The starting design was an antibody Fv set against a largely helical surface of the Staphylococcus ATP-dependent DNA helicase RecQ.

Target: MILQLKKLLSNEVEVFTTPFKQKATEKVFINTVEGVDRVLFSQLVEVRKKLSDKLTIAPVSIFSDYTLEEFAKRKPASKQDMINIDGVGSYKLKHYCPAFLETIQNYKAKV

Starting design: VH: QVQLVQSGAELKKPGASVKLSCKASGYTFTKDHLSWVKQATGQGLEWIGEIPLKSLVTYYNEKFKGRATLTADKSTSTAYMELRSLRSEDSAVYFCARSNQEVPLDIWGTGTTVTVSS VL: DIQMTQSPSSLSASVGDRVTITCKASDHLFSSLAWYQQKPGQAPRLLISGASKLQTGVPSRFSGSGTGKDYTLTISSLQPEDFATYYCQQNVDVPDTFGGGTKVEIK

Here is the predicted structure of the unmutated complex.
Amino acid sequence: MILQLKKLLSNEVEVFTTPFKQKATEKVFINTVEGVDRVLFSQLVEVRKKLSDKLTIAPVSIFSDYTLEEFAKRKPASKQDMINIDGVGSYKLKHYCPAFLETIQNYKAKV
Amino acid sequence: QVQLVQSGAELKKPGASVKLSCKASGYTFTKDHLSWVKQATGQGLEWIGEIPLKSLVTYYNEKFKGRATLTADKSTSTAYMELRSLRSEDSAVYFCARSNQEVPLDIWGTGTTVTVSS
Amino acid sequence: DIQMTQSPSSLSASVGDRVTITCKASDHLFSSLAWYQQKPGQAPRLLISGASKLQTGVPSRFSGSGTGKDYTLTISSLQPEDFATYYCQQNVDVPDTFGGGTKVEIK
Repeated sequence: MILQLKKLLSNEVEVFTTPFKQKATEKVFINTVEGVDRVLFSQLVEVRKKLSDKLTIAPVSIFSDYTLEEFAKRKPASKQDMINIDGVGSYKLKHYCPAFLETIQNYKAKV
Repeated sequence: QVQLVQSGAELKKPGASVKLSCKASGYTFTKDHLSWVKQATGQGLEWIGEIPLKSLVTYYNEKFKGRATLTADKSTSTAYMELRSLRSEDSAVYFCARSNQEVPLDIWGTGTTVTVSS
Repeated sequence: DIQMTQSPSSLSASVGDRVTITCKASDHLFSSLAWYQQKPGQAPRLLISGASKLQTGVPSRFSGSGTGKDYTLTISSLQPEDFATYYCQQNVDVPDTFGGGTKVEIK
């Protein structure tokens, strides 16, 4: 009983040896190794979806996943920080960035 | 090629509303934004708001939010601005102007004069 | 809101003169600045976008420069048709804001 529970509780270590375990470990590893905050990234993906639905355009037309990863990594606090990130031009800075800046600011205030 | 044809002059009393129109001629806007700009006599330019013609989700200058309403009818390629609770300081020429993601206000209408007098 | 301050408010010049108009913003514009020309009784005309990009059909005697908060419109050799009022506009923040204008008059 205890040995089976130990195996079950240590199942995350064995995830590296199967596609499911590898995917779960790779998600955690990617979040920590790349410096991308994957919790914040998920929130930014939700912001993008809300905007894309509201504006009736494709999500990638708001920002690419690459740009959202840079937001989650760098955690820009201002328009000045945002404009220096690849994929952010003056149009997107004006129309899209306020929602993402608010989300990042709120996220940073909770941690 | 693209022209913005604005509605005619308006004479209104304080407290009334006015609805101005701006029709795009020779072009169907699906990617453009339409902005509205106020210019009182002898004064500078003041941005009221813009409406993306695909989404119709408007952006307002807070100074006019609550009194101004921007709308558009895609089938007629016509944008509208309604200004409510008119005051004497609302007397001005009102322009519509086109922009997109690459170019700011590059095509302007000829303006509509609104006069608010007692 | 980003405040836009133009200088001078008016100037007198002769045909052939070099005219310089400045626009100062209360915050960084990241070159998201436009210049407009307006003659009496007419709508504004876009001259320059992105601080320095000359629009199609605008004479090459017009040029724009600047970064950050400080921007300049230059007319290298003033022509009779250039007597007008000039406005700068920021397009980086909502609401868009314009400078107070610079009236260029005949001396």

Numbering is sequential along each chain. The heavy chain covered target Lys54, Leu55, Ile57, Tyr91 and His95, the light chain covered target Lys79, Gln80, Ile83 and Leu93, and both formed salt bridges to target Lys94. All structures and binding effects here are computed and would need testing by experiment.

## Mutant 1

Heavy p.Gln101Trp was combined with light p.Ser32Tyr, p.Asn91Gln and p.Val92Asp. The old residues had, respectively, packed against target Tyr91, grazed Ser90, hydrogen-bonded to Lys94 and rested on Leu93. Together, the replacements appeared to disfavor predicted binding. No reliable placement emerged, leaving the cause unclear.

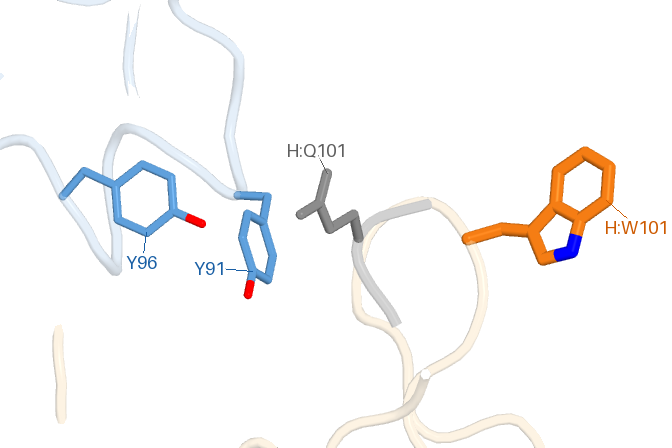
Heavy p.Gln101Trp, overlaid on the earlier pose near target Tyr91 and Tyr96, with the old side chain gray, the new orange and the target blue. The close-ups each come from a single predicted structure, whose polar contacts are dashed; the discussion ignores those that don't recur across predictions.

## Mutant 2

Heavy p.Ser55Leu and p.Val57Pro altered two residues lying against target Leu55, the valine also touching target Lys54. Predicted affinity probably sank below the incumbent's. The docking was uncertain; proline, which restricts the backbone, may have distorted the loop.

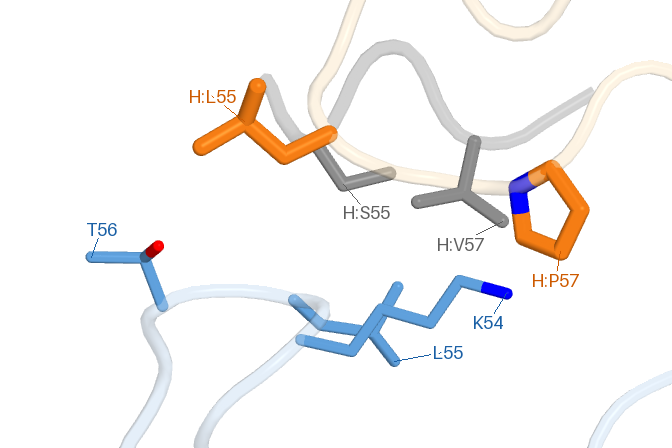
Heavy p.Ser55Leu and p.Val57Pro beside target Lys54, Leu55 and Thr56.

## Mutant 3

Heavy p.Ser55Met came with light p.Phe30His and p.Asp96Glu. The serine had touched target Leu55, the phenylalanine had spanned target Lys79, Gln80, Ile83 and Leu93, and the aspartate had paired with target Lys94. These made for a worse predicted binder, with no dependable pose. Polar histidine may have suited the Ile83 and Leu93 patch poorly.

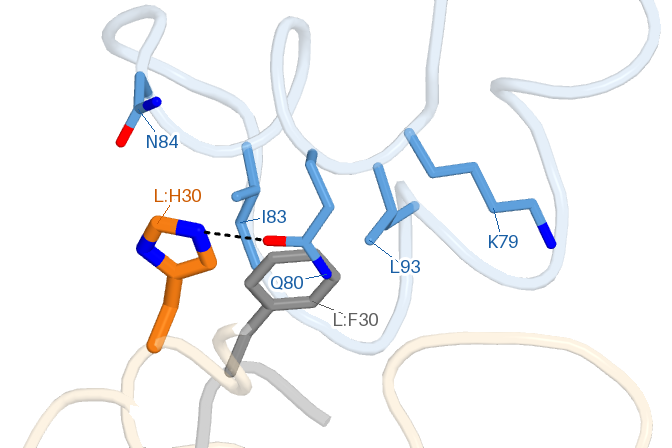
Light p.Phe30His near target Lys79, Gln80, Ile83 and Leu93.

## Mutant 4

Light p.Phe30Ile changed the ring on that patch, and light p.Asp93Ile changed a salt-bridge partner of target Lys79. In silico, affinity declined relative to the incumbent. The complex could not be modelled with confidence, but losing the charge pair was a plausible cost.

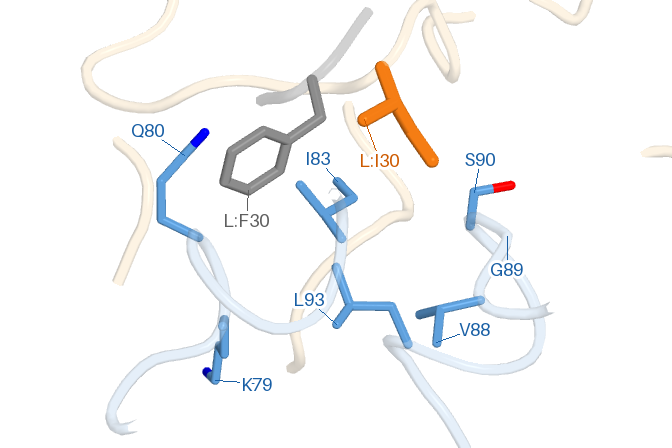
Light p.Phe30Ile near target Lys79, Gln80, Ile83 and Leu93.

## Mutant 5

Heavy p.His33Thr and p.Tyr59Thr replaced two rings touching target His95; the histidine had also packed against and hydrogen-bonded to target Tyr91. The pair appeared binding-neutral in the prediction. Neither threonine kept a lasting contact, suggesting that the rings were dispensable here.

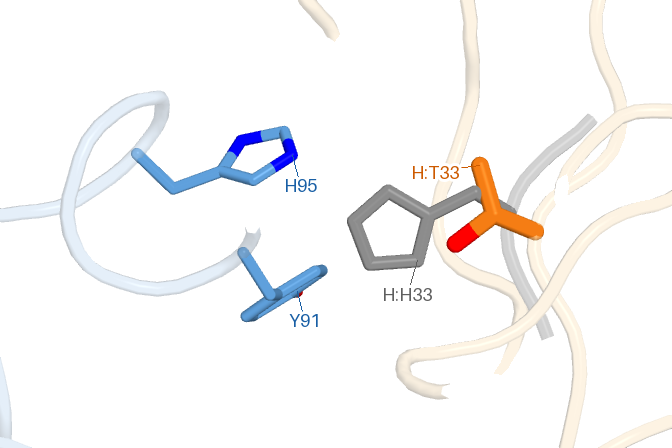
Heavy p.His33Thr near target Tyr91 and His95.

## Mutant 6

Heavy p.Ser55Thr and light p.Phe30Gly revisited the contacts with target Leu55 and the Ile83 patch, respectively. Modelled affinity probably fell below the incumbent's. No trustworthy pose resulted; glycine presumably left the patch uncovered.

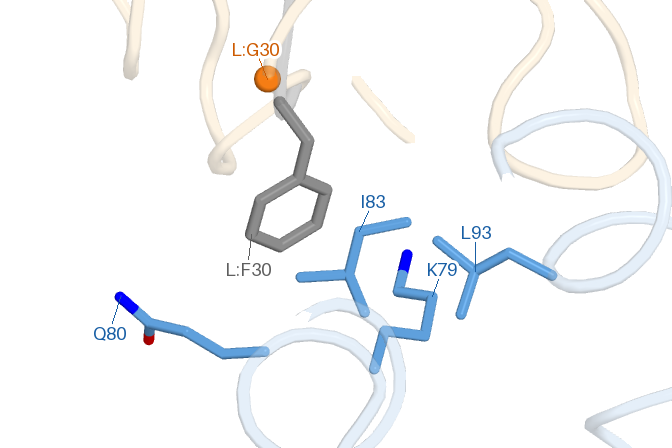
Light p.Phe30Gly, overlaid on the earlier pose near target Lys79, Gln80, Ile83 and Leu93.

## Mutant 7

Heavy p.Glu50Tyr replaced an acid that paired with target Lys94 and hydrogen-bonded to target His95, while light p.Asp93Glu lengthened the one facing target Lys79. The result was a worse predicted binder whose placement was unresolved. Losing heavy Glu50's charge seemed the likelier cause.

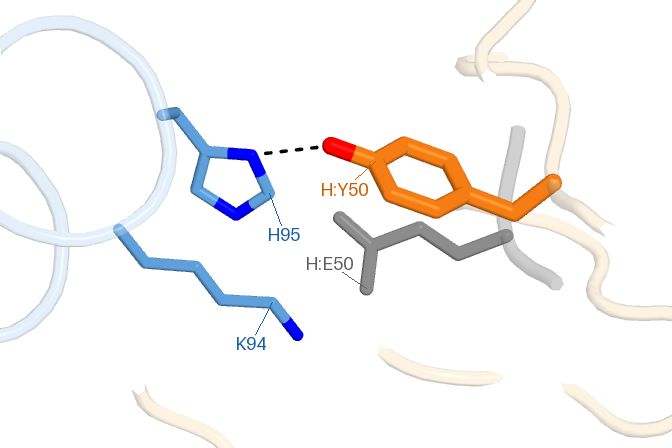
Heavy p.Glu50Tyr near target Lys94 and His95.

## Mutant 8

Light p.His28Glu, p.Phe30Val and p.Val94Ile changed residues resting on target Gln80, the Ile83 patch and Lys94, respectively. Computed affinity improved, and this mutant became the incumbent. Light Glu28 and Ile94 kept their predecessors' partners, while Val30 touched just target Gln80 and Ile83. A ring was evidently unnecessary there, though the contacts did not explain the gain.

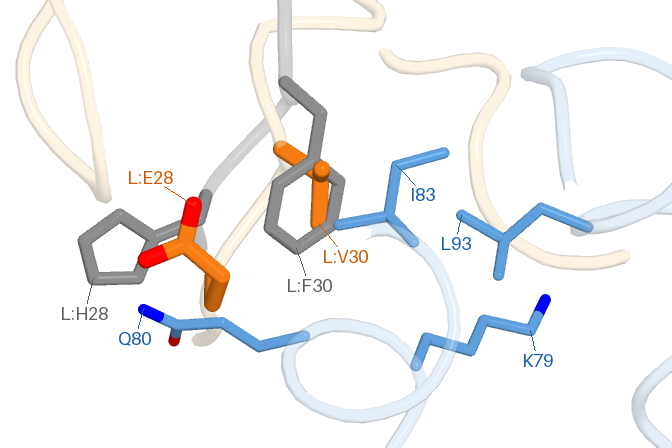
Light p.Phe30Val and p.His28Glu near target Lys79, Gln80, Ile83 and Leu93.

## Mutant 9

Heavy p.Ser55Ala altered the contact with target Leu55, and light p.Asn91Asp changed a residue now only brushing target Lys94. The pair appeared neutral for predicted binding and was not kept. The alanine lost contact, while the aspartate formed a salt bridge to target Lys94, perhaps redundant beside heavy Glu50 and light Asp96.

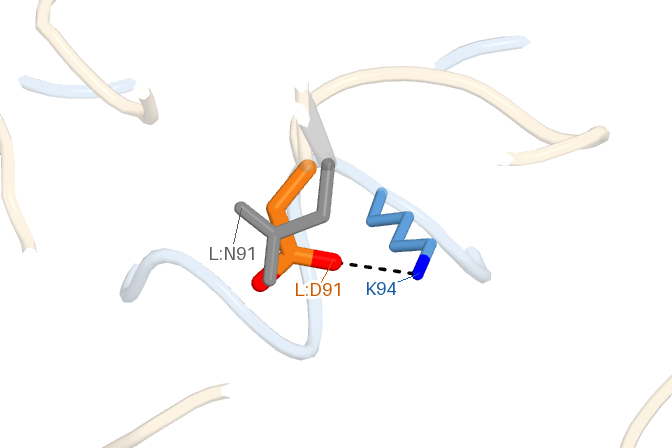
Light p.Asn91Asp beside target Lys94.

## Mutant 10

Heavy p.Asn100Thr changed a residue with no stable target contact, and heavy p.Gln101Arg one lying against target Tyr91. Predicted affinity probably rose above the incumbent's, and both were carried forward. The threonine made no lasting contact either, while the arginine stayed on target Tyr91. Its flat guanidinium group may have suited the aromatic ring.

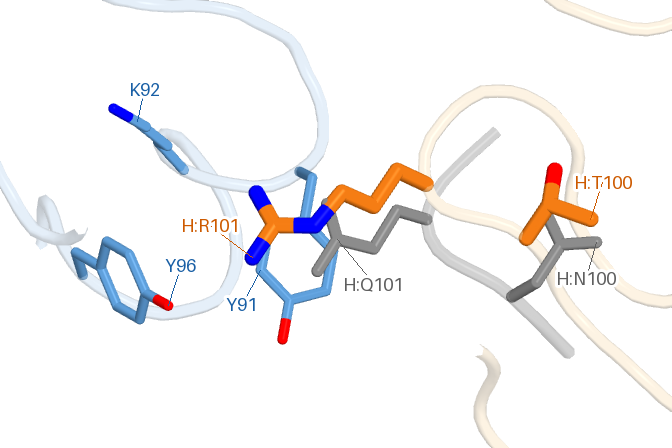
Heavy p.Gln101Arg and p.Asn100Thr near target Tyr91, Lys92 and Tyr96.

## Mutant 11

Heavy p.Pro52Phe replaced a residue lacking regular target contact, and light p.Val92Glu one whose backbone now hydrogen-bonded to target Lys79. They made for a better predicted binder, the new incumbent. The phenylalanine covered target Leu55, while the glutamate packed against target Lys79 and Leu93 and salt-bridged the lysine. Heavy Lys54 and Val57 also regained contact with target Ile57 and Lys54, respectively. Hydrophobic burial or charge pairing could have helped.

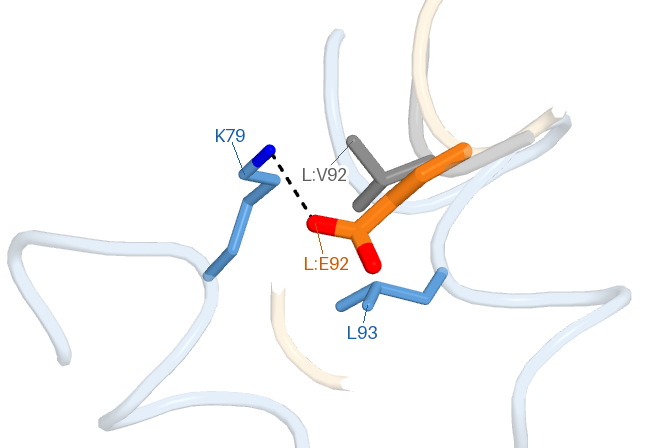
Light p.Val92Glu beside target Lys79 and Leu93.

## Mutant 12

Heavy p.Ser55Gly removed the side chain against target Leu55, and light p.Asp93Glu again extended the acid paired with target Lys79. In silico, affinity improved over the incumbent, and both were retained. The glutamate kept its salt bridge and added packing against the lysine. The glycine only skimmed target Lys54, Leu55 and Thr56, but heavy Phe52 now reached target Ile57, perhaps because the loop could settle differently.

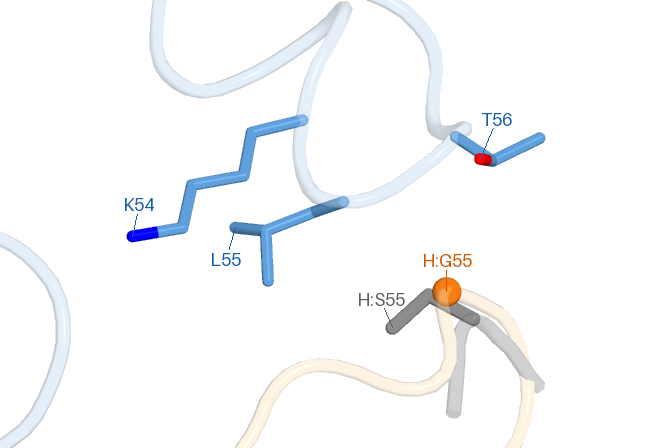
Heavy p.Ser55Gly beside target Lys54, Leu55 and Thr56.

## Mutant 13

Heavy p.Leu34Ile changed a residue without a persistent target contact; light p.Glu92Val reverted the acid that salt-bridged target Lys79 and touched target Leu93. The pair appeared binding-neutral in the model, so the incumbent stayed. The isoleucine gained no contact, and the valine packed against both target residues. Light Asp27 picked up a salt bridge to target Lys79, possibly compensating.

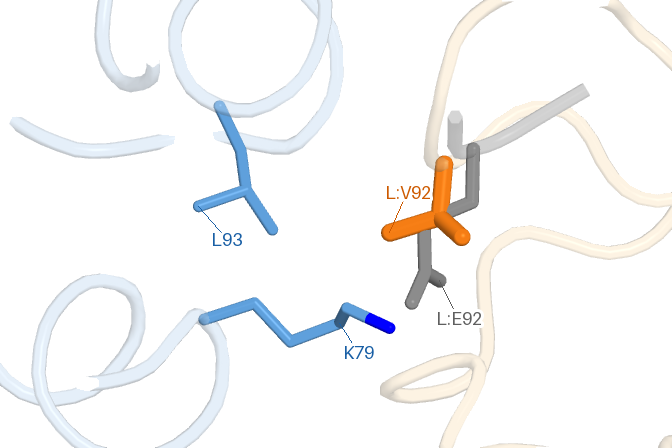
Light p.Glu92Val beside target Lys79 and Leu93.

## Mutant 14

Heavy p.His33Asn accompanied light p.Ser32Val, p.Asn91Tyr and p.Glu92Val. The histidine had engaged target Tyr91 and His95, the serine and asparagine had grazed target Ser90 and Lys94, and the glutamate had met target Lys79 and Leu93. Predicted affinity probably rose, making this the incumbent.

Heavy Asn33 kept the hydrogen bond and packing with target Tyr91, while heavy Glu50 added packing on target His95. Light Val32 settled against target Ser90, and light Tyr91 brushed target Ser90 and Lys94. Light Val92 and Asp27 behaved as in mutant 13, and light Glu28 regained target Gln80. The gain may have come from snugger packing, but no single replacement could be credited.

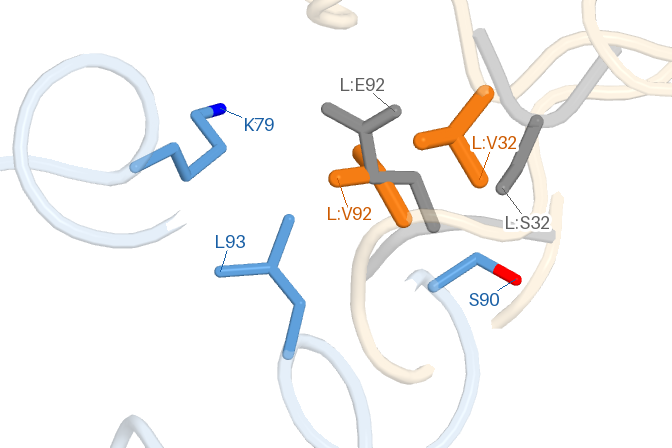
Light p.Glu92Val and p.Ser32Val near target Lys79, Ser90 and Leu93.

## Mutant 15

Heavy p.Phe52Met replaced the ring on target Leu55 and Ile57, and light p.Glu28His a residue that touched target Gln80 and made a backbone hydrogen bond to Lys79. They made for a worse predicted binder. The histidine preserved both contacts, but the methionine shifted to target Tyr91 and His95, and heavy Asn33 lost its packing on that tyrosine. Uncovering the hydrophobic pair probably contributed.

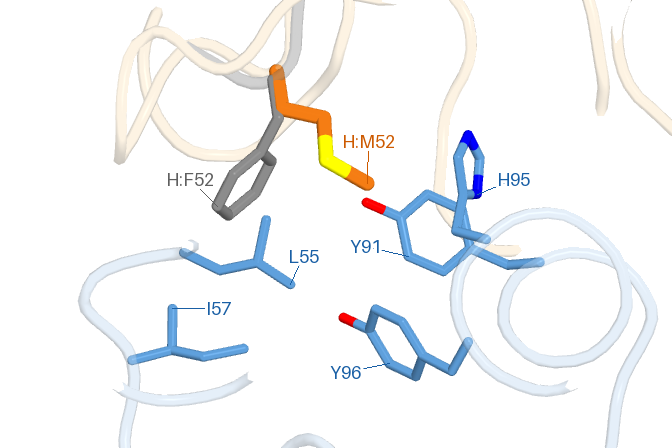
Heavy p.Phe52Met among target Leu55, Ile57, Tyr91, His95 and Tyr96.

## What the predictions favored

Mutant 14 was the best overall, predicted to bind far better than the start through a confidently modelled interface.

Final design: VH: QVQLVQSGAELKKPGASVKLSCKASGYTFTKDNLSWVKQATGQGLEWIGEIFLKGLVTYYNEKFKGRATLTADKSTSTAYMELRSLRSEDSAVYFCARSTREVPLDIWGTGTTVTVSS VL: DIQMTQSPSSLSASVGDRVTITCKASDELVSVLAWYQQKPGQAPRLLISGASKLQTGVPSRFSGSGTGKDYTLTISSLQPEDFATYYCQQYVEIPDTFGGGTKVEIK

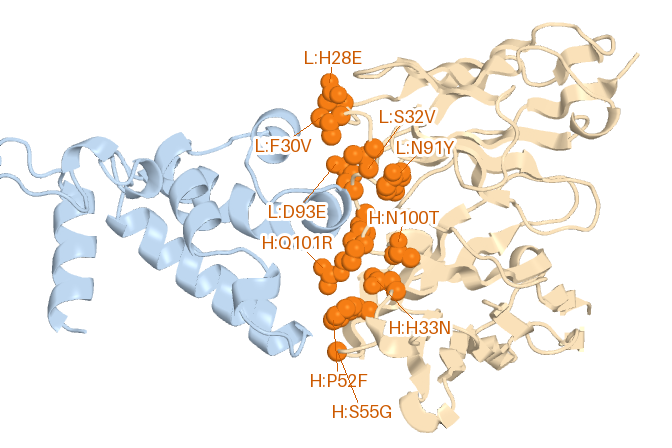
The final complex, with the target pale blue, the binder pale orange and side chains differing from the start as orange spheres.

The predictions favored acids around two target lysines: heavy Glu50 and light Asp96 at Lys94, and light Asp27 and Glu93 at Lys79. Extra acids at light 91 or 92 seemed unnecessary. Compact hydrophobic side chains suited the neighboring surface, with light Val30, Val32, Val92 and Ile94 on target Ile83, Ser90, Leu93 and Lys94, respectively.

On the heavy chain, the favored arrangement had aromatic Phe52 over target Leu55 and Ile57, with flexible Gly55 nearby. Asn33 and Arg101 flanked target Tyr91, the arginine also hydrogen-bonding to target Tyr96.

Changes to avoid, though each was seen only alongside others, were removing the charge at heavy 50 or light 93, enlarging heavy 55, putting proline at heavy 57, losing the ring at heavy 52, and placing histidine, isoleucine or glycine at light 30.